The target is an N-acetyltransferase from Gryllotalpicola.

Target sequence: MDDSDTTVRDTGSRYLIAIGATDAGFLEYLDQGPRRVFLHTEVSPEFGGRGLAGQLVRAALDDVRAQGKRLVNFCPYVAGFLEKNHEWDELIDRPTPAVLEAVRAYSDR

Starting minibinder sequence: RRVDDEEEVIRVLIDLARRSRYPEYHASMIRRFENNGDSTIGRLARAAIRLARERGYSPEDIRALLGYVYIYYEQYVRRRR

Structure prediction before any mutation:
Amino acid sequence: MDDSDTTVRDTGSRYLIAIGATDAGFLEYLDQGPRRVFLHTEVSPEFGGRGLAGQLVRAALDDVRAQGKRLVNFCPYVAGFLEKNHEWDELIDRPTPAVLEAVRAYSDR
Amino acid sequence: RRVDDEEEVIRVLIDLARRSRYPEYHASMIRRFENNGDSTIGRLARAAIRLARERGYSPEDIRALLGYVYIYYEQYVRRRR
């Protein structure tokens, strides 16, 4: 995989992965206090098979650490990634009632 | 409490599952569920299915939900050890 054109940026609610100028996928999150809550990940099918989802998740997890945040994960792809990659395990927090309330409010939008 | 909060967690998982658009993740999670015989995950799955059926969930939506039940169990119930 040629990663030279691949970038990941944070919009404040999504980590976006792009190849050149073309958006290829995202990881959606919300913050609740010290916790960044991962909600949903998509990579466009036309970019499938390039390892972009793994690159996106790795970049997002590194950013959570760099921001001094904790992680609560509900995203299935990220869950699978974390099963195979234990480098970020210290970041993982259990959902709190406040996190659950925030996710419900998000889901109602 | 943790047991009493189970329905609230399941409601959140239901909402998240309805937003999912990638069936391949569902299939992967279901296979892992089928290979896990723990009675705790079985109880979670049955509660989730009951609530989803009350809402008229399709078989595909129920499959998505079970994937979310599995990842919740793996990350937050099983990892308590």

All structures and binding effects described here come from computation, and none has been measured.

Q: What does V12I+R19N+R21N+Q75R do to the starting binder?

A: It is predicted to impair binding severely. Originally, V12 nestles against the target's L100, V103 and R104, while R19 and R21 form salt bridges with target E28 and E42. The binder's Q75 hydrogen-bonds to target N73. Neutral asparagines cannot replace those salt bridges, but the variant has no reliable modelled pose, so no single substitution can be blamed.

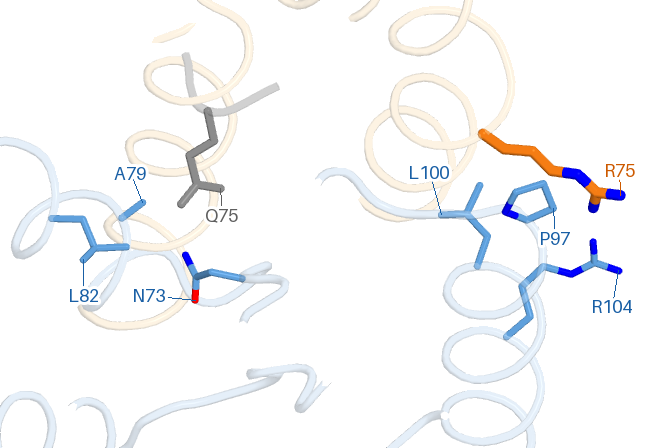
Q75→R is laid onto the earlier design's pose, with the old side chain in gray, the new one in orange and target residues including N73, A79 and L82 in blue. Throughout, dashed lines are the polar contacts of just the one model drawn; the text follows the consensus of the predictions, so the two can differ.

Q: How does Y70→E, in the binder's fourth helix, fare?

A: It is predicted to be neutral. The tyrosine only grazes target E83, and the glutamate finds no lasting partner. The binder's R32 loses its salt bridge to E83, while V12 and Y72 gain nonpolar contacts, possibly an even trade. The starting design stays.

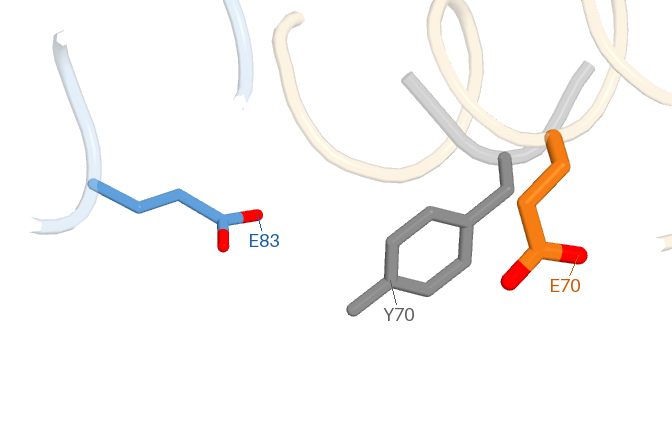
Y70→E is shown beside target E83.

Q: And E74→A, one turn along that helix?

A: The ranking is essentially unchanged, so the substitution is dropped. The binder's E74 lies near target E83, and alanine removes that pairing of negative charges while offering almost no contact itself. Any repulsion here appears to cost little.

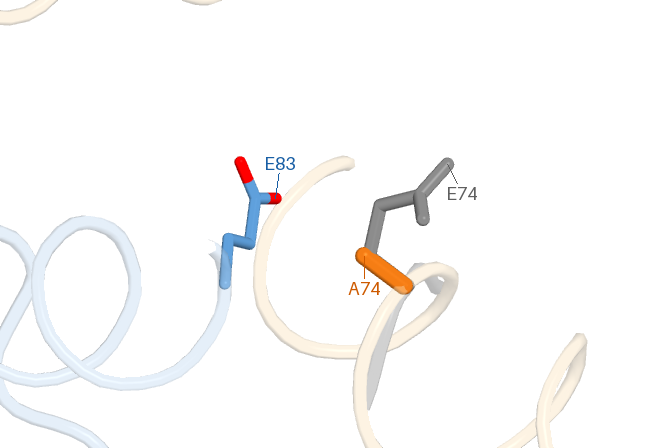
E74→A is shown beside target E83.

Q: What happens with I71→T, also in the fourth helix?

A: This design is more likely to bind, by the model, and becomes the best design so far. Isoleucine rests against target P76 and A79, whereas threonine keeps only P76. Elsewhere, binder residues V12, L16 and Y22 gain contacts with target F74, L39 and P45, respectively. The smaller side chain may let the binder settle more snugly.

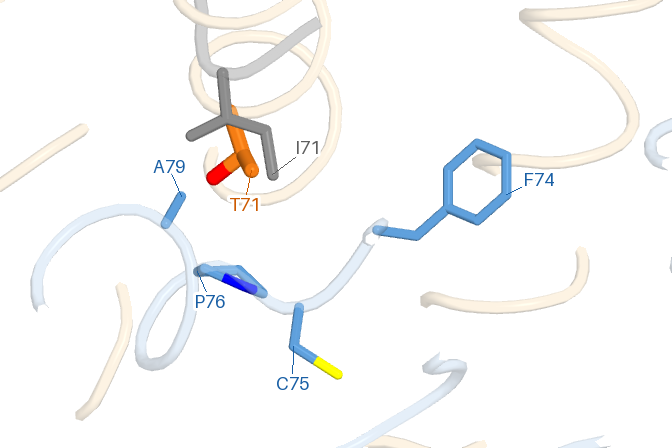
I71→T is shown with target F74, C75, P76 and A79.

Q: With T71 in place, what comes of E8→Y+V9→F in the first helix?

A: The design ranks far lower. Both original residues lean on target L100, and E8 also forms a salt bridge with target R104. The model cannot place the variant with confidence. The aromatic rings may be too bulky here, though their separate effects are unknown.

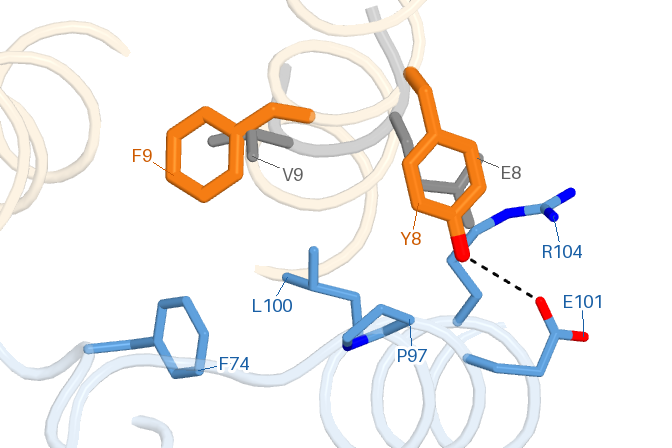
E8→Y+V9→F is shown near target F74, L100 and R104.

Q: What about Q75→H+R81→I, toward the binder's C-terminus?

A: The pair makes no appreciable difference to predicted binding and is not kept. Histidine preserves a hydrogen bond to target N73 and contact with A79, but loses glutamine's bond to the N73 backbone. Isoleucine reaches target I92 and D93, where arginine only brushed R94. The loss of the salt bridge from binder R19 to target E28 may offset that gain.

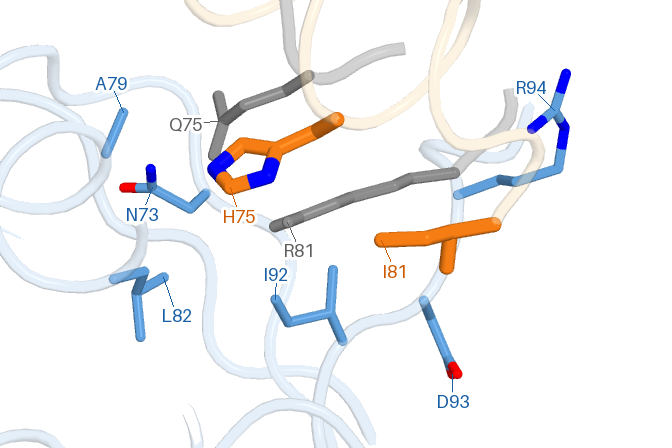
Q75→H+R81→I is shown with target N73, A79, I92 and D93.

Q: How does the binder respond to E8→A+R80→A?

A: It ranks about level with the best design so far, which stays. A8 gives up the salt bridge to target R104 and most contact with L100, while R80 had no stable partner to lose. That salt bridge seems dispensable, which suggests the aromatic pair at 8 and 9 suffered from something beyond losing it.

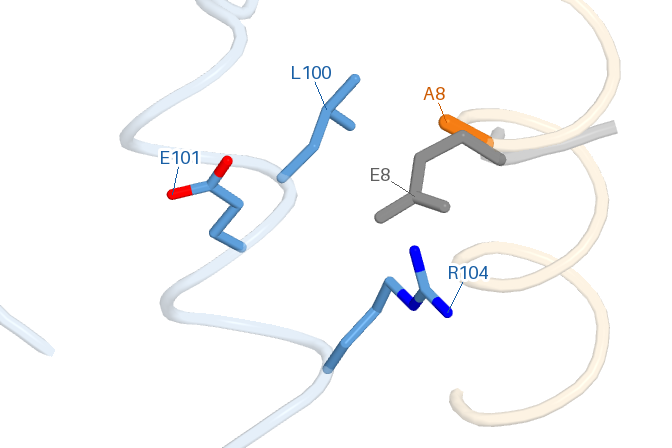
E8→A is shown near target L100, E101 and R104.

Q: What is the effect of R80→K+R81→F?

A: The predicted effect is neutral, and neither substitution is carried forward. Lysine, like the arginine before it, makes no lasting contact. Phenylalanine lies against target I92 and R94, but binder Q75 loses its hydrogen bond to the backbone of target N73. Again, extra contact at the binder's tip brings no net reward.

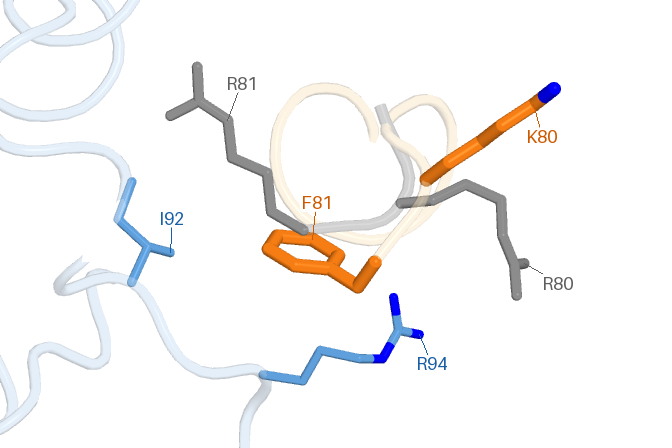
R80→K+R81→F is shown with target I92 and R94, the old binder laid onto the new pose.

Q: Where does R21→H+Q75→I leave the design?

A: It is less likely to bind, by the model. Shorter and mostly uncharged, H21 loses the salt bridge to target E42. I75 sits against target N73 and A79, but its side chain cannot make glutamine's hydrogen bonds. Either loss could matter, and new backbone hydrogen bonds elsewhere apparently do not compensate.

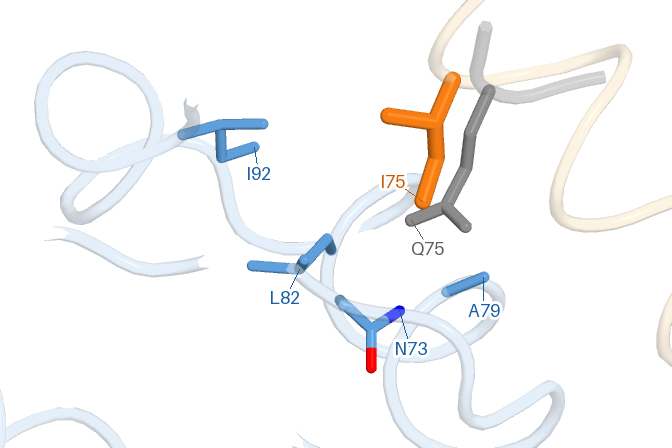
Q75→I is shown with target N73, A79, L82 and I92.

Q: What does V9→Y+Y22→M+R80→H+R81→W do?

A: The combination is predicted to be strongly deleterious. Y9 adds contact with target P95, and W81 reaches D89, I92 and the R94 backbone, while H80 hardly engages. However, M22 gives up tyrosine's contacts with target E42 and P45, and binder V12 loses target F74. These losses may outweigh the additions, though no substitution is isolated.

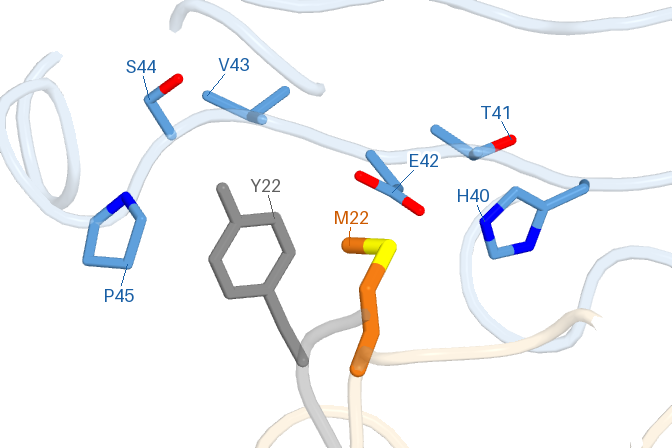
Y22→M is shown along the target stretch from H40 to P45.

Q: How does S20→Y+Q75→M, in a loop and the fourth helix, compare?

A: It is predicted to improve binding and becomes the best design so far. Serine scarcely reaches target H40, whereas tyrosine spreads over L39, H40 and E28 and hydrogen-bonds to E28. Methionine trades glutamine's hydrogen bonds to target N73 for a nonpolar patch of A79, L82 and I92, which suits a long, flexible side chain. Either substitution could drive the gain, which comes despite binder R21 losing its salt bridge to target E42.

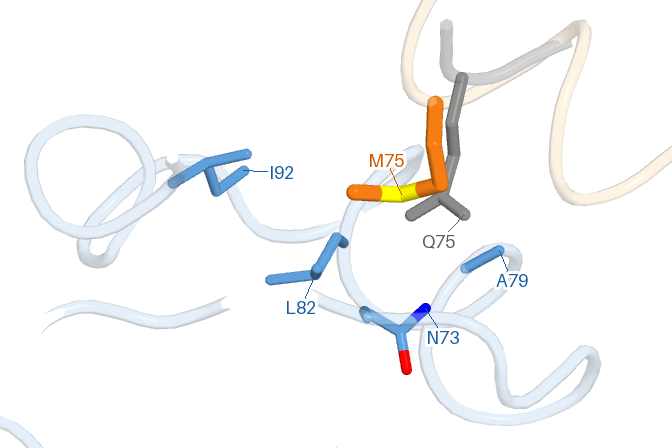
Q75→M is shown with target N73, A79, L82 and I92.

Q: Starting from that design, what does M75→W+R80→Y bring?

A: It ranks lower. Tryptophan covers methionine's patch plus target N73 and E83, and Y80 hydrogen-bonds to the backbone of target I92. Yet the binder's Y76 loses its hydrogen bond to the N73 backbone and its contact with target P95. The larger side chains may be nudging a useful neighbor out of position.

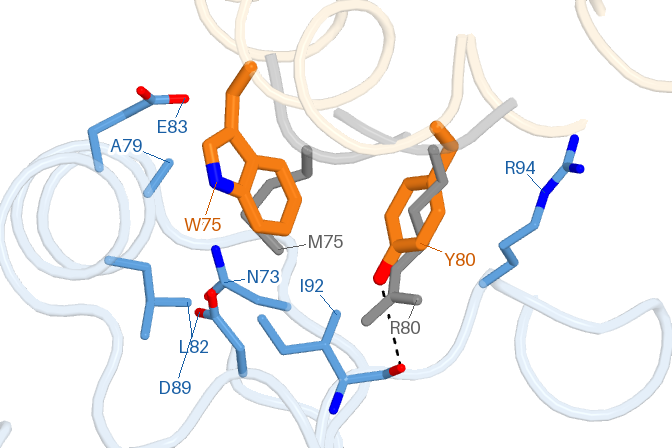
M75→W+R80→Y is shown with target residues including N73, L82, E83 and I92.

Q: What about M29→F, in the binder's second helix?

A: Predicted binding stays much the same. Neither side chain makes sustained contact with the target, so the ring seems to have little to contribute. M29 is retained.

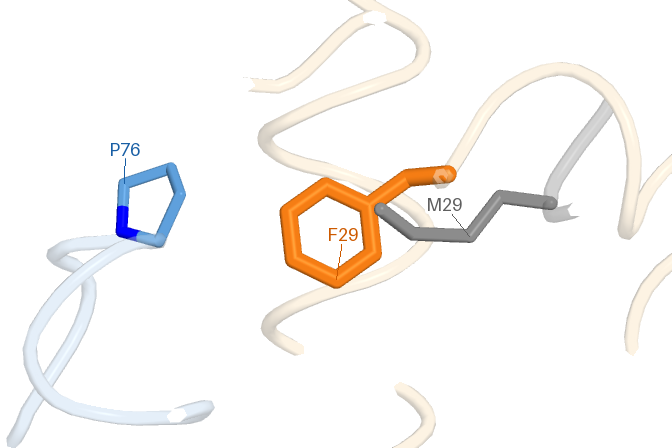
M29→F is shown near target P76.

Q: How does L13→N, in the first helix, fare?

A: The model finds this design far less likely to bind. Leucine presses against the ring of target F74, while asparagine only skims it. This lone substitution is good evidence that the position needs a hydrophobic side chain, since a polar amide gives up water without finding a partner on that ring.

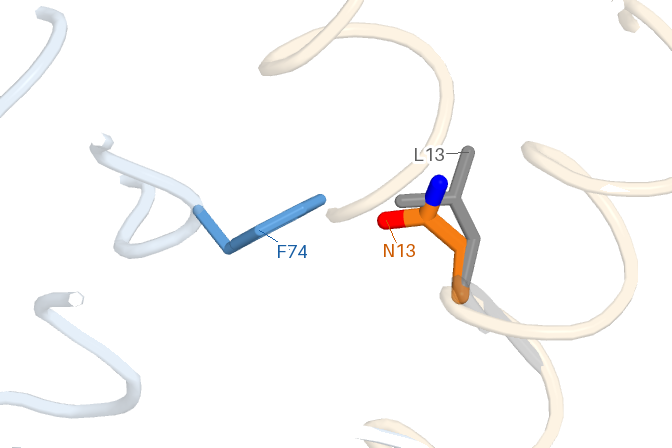
L13→N is shown beside target F74.

Q: What follows from D4→A+R11→E+P23→M+A64→K?

A: The set is predicted to be strongly beneficial, and this is now the best design so far. R11 had placed a positive charge beside target R104, and E11 turns that into a salt bridge. M23 reaches target H40 and E42, where proline had no stable contact. Binder R21 regains its salt bridge to E42, and Y25 hydrogen-bonds to H40. Positions 4 and 64 stay clear of the target before and after. The charge reversal and methionine are plausible causes, but neither is tested alone.

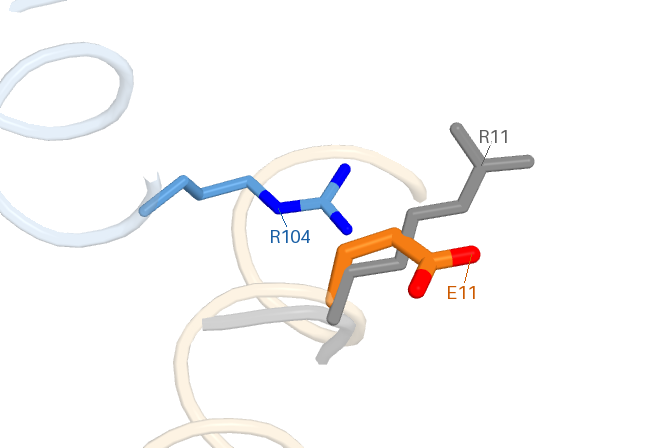
R11→E is shown beside target R104.

Q: On that background, what does V12→W+R21→H+E74→H+M75→H do?

A: It ranks much lower and is not kept. W12 loses valine's contacts with target F74 and V103, and nearby D15 loses its salt bridge to target R104, suggesting that the ring displaces the first helix. H21 reduces a salt bridge with target E42 to a hydrogen bond, and H74 leans on target E83. H75 hydrogen-bonds to target N73 but abandons L82 and I92. The blame cannot be divided among them.

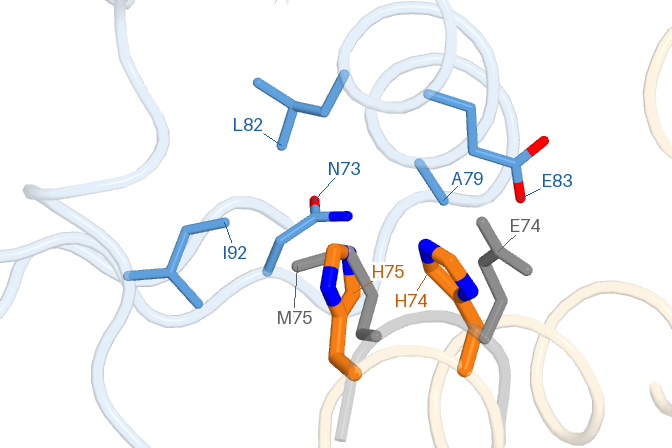
E74→H+M75→H is shown with target N73, A79, L82, E83 and I92.

The best design overall carries D4→A+R11→E+S20→Y+P23→M+A64→K+I71→T+Q75→M. It ranks far above the start, and its interface is predicted with confidence.

Final sequence: RRVADEEEVIEVLIDLARRYRYMEYHASMIRRFENNGDSTIGRLARAAIRLARERGYSPEDIRKLLGYVYTYYEMYVRRRR

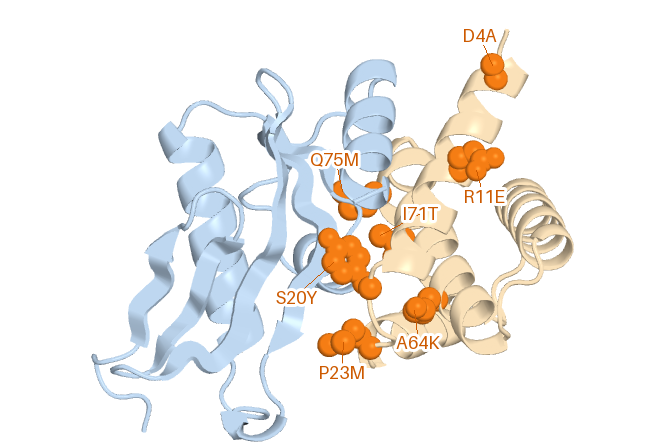
The final complex shows the target in pale blue and the binder in pale orange, with side chains that differ from the start as orange spheres.

So what does this target want from a binder? The predictions favor a first helix whose aliphatic V9, V12, L13 and L16 cover the target's F74, L100 and V103, with the clearest evidence for L13. Acidic side chains at binder positions 11 and 15 complement target R104, while arginines at 19 and 21 answer target E28 and E42. Beside them, binder Y20, M23 and Y25 gather around target H40.

In the fourth helix, the predictions favor a small threonine at 71 against target P76, a flexible methionine at 75 over target A79, L82 and I92, and Y76 hydrogen-bonded to the target's backbone. Binder R32 and R79 add salt bridges to target E83 and D89. Changes tried at binder positions 70, 74, 80 and 81 bring no predicted gain.

The predictions argue most directly against a polar residue at binder position 13. Aromatic rings at 8, 9 or 12, tryptophan or isoleucine at 75, and replacements for R21 also look risky, although each appears only alongside other substitutions.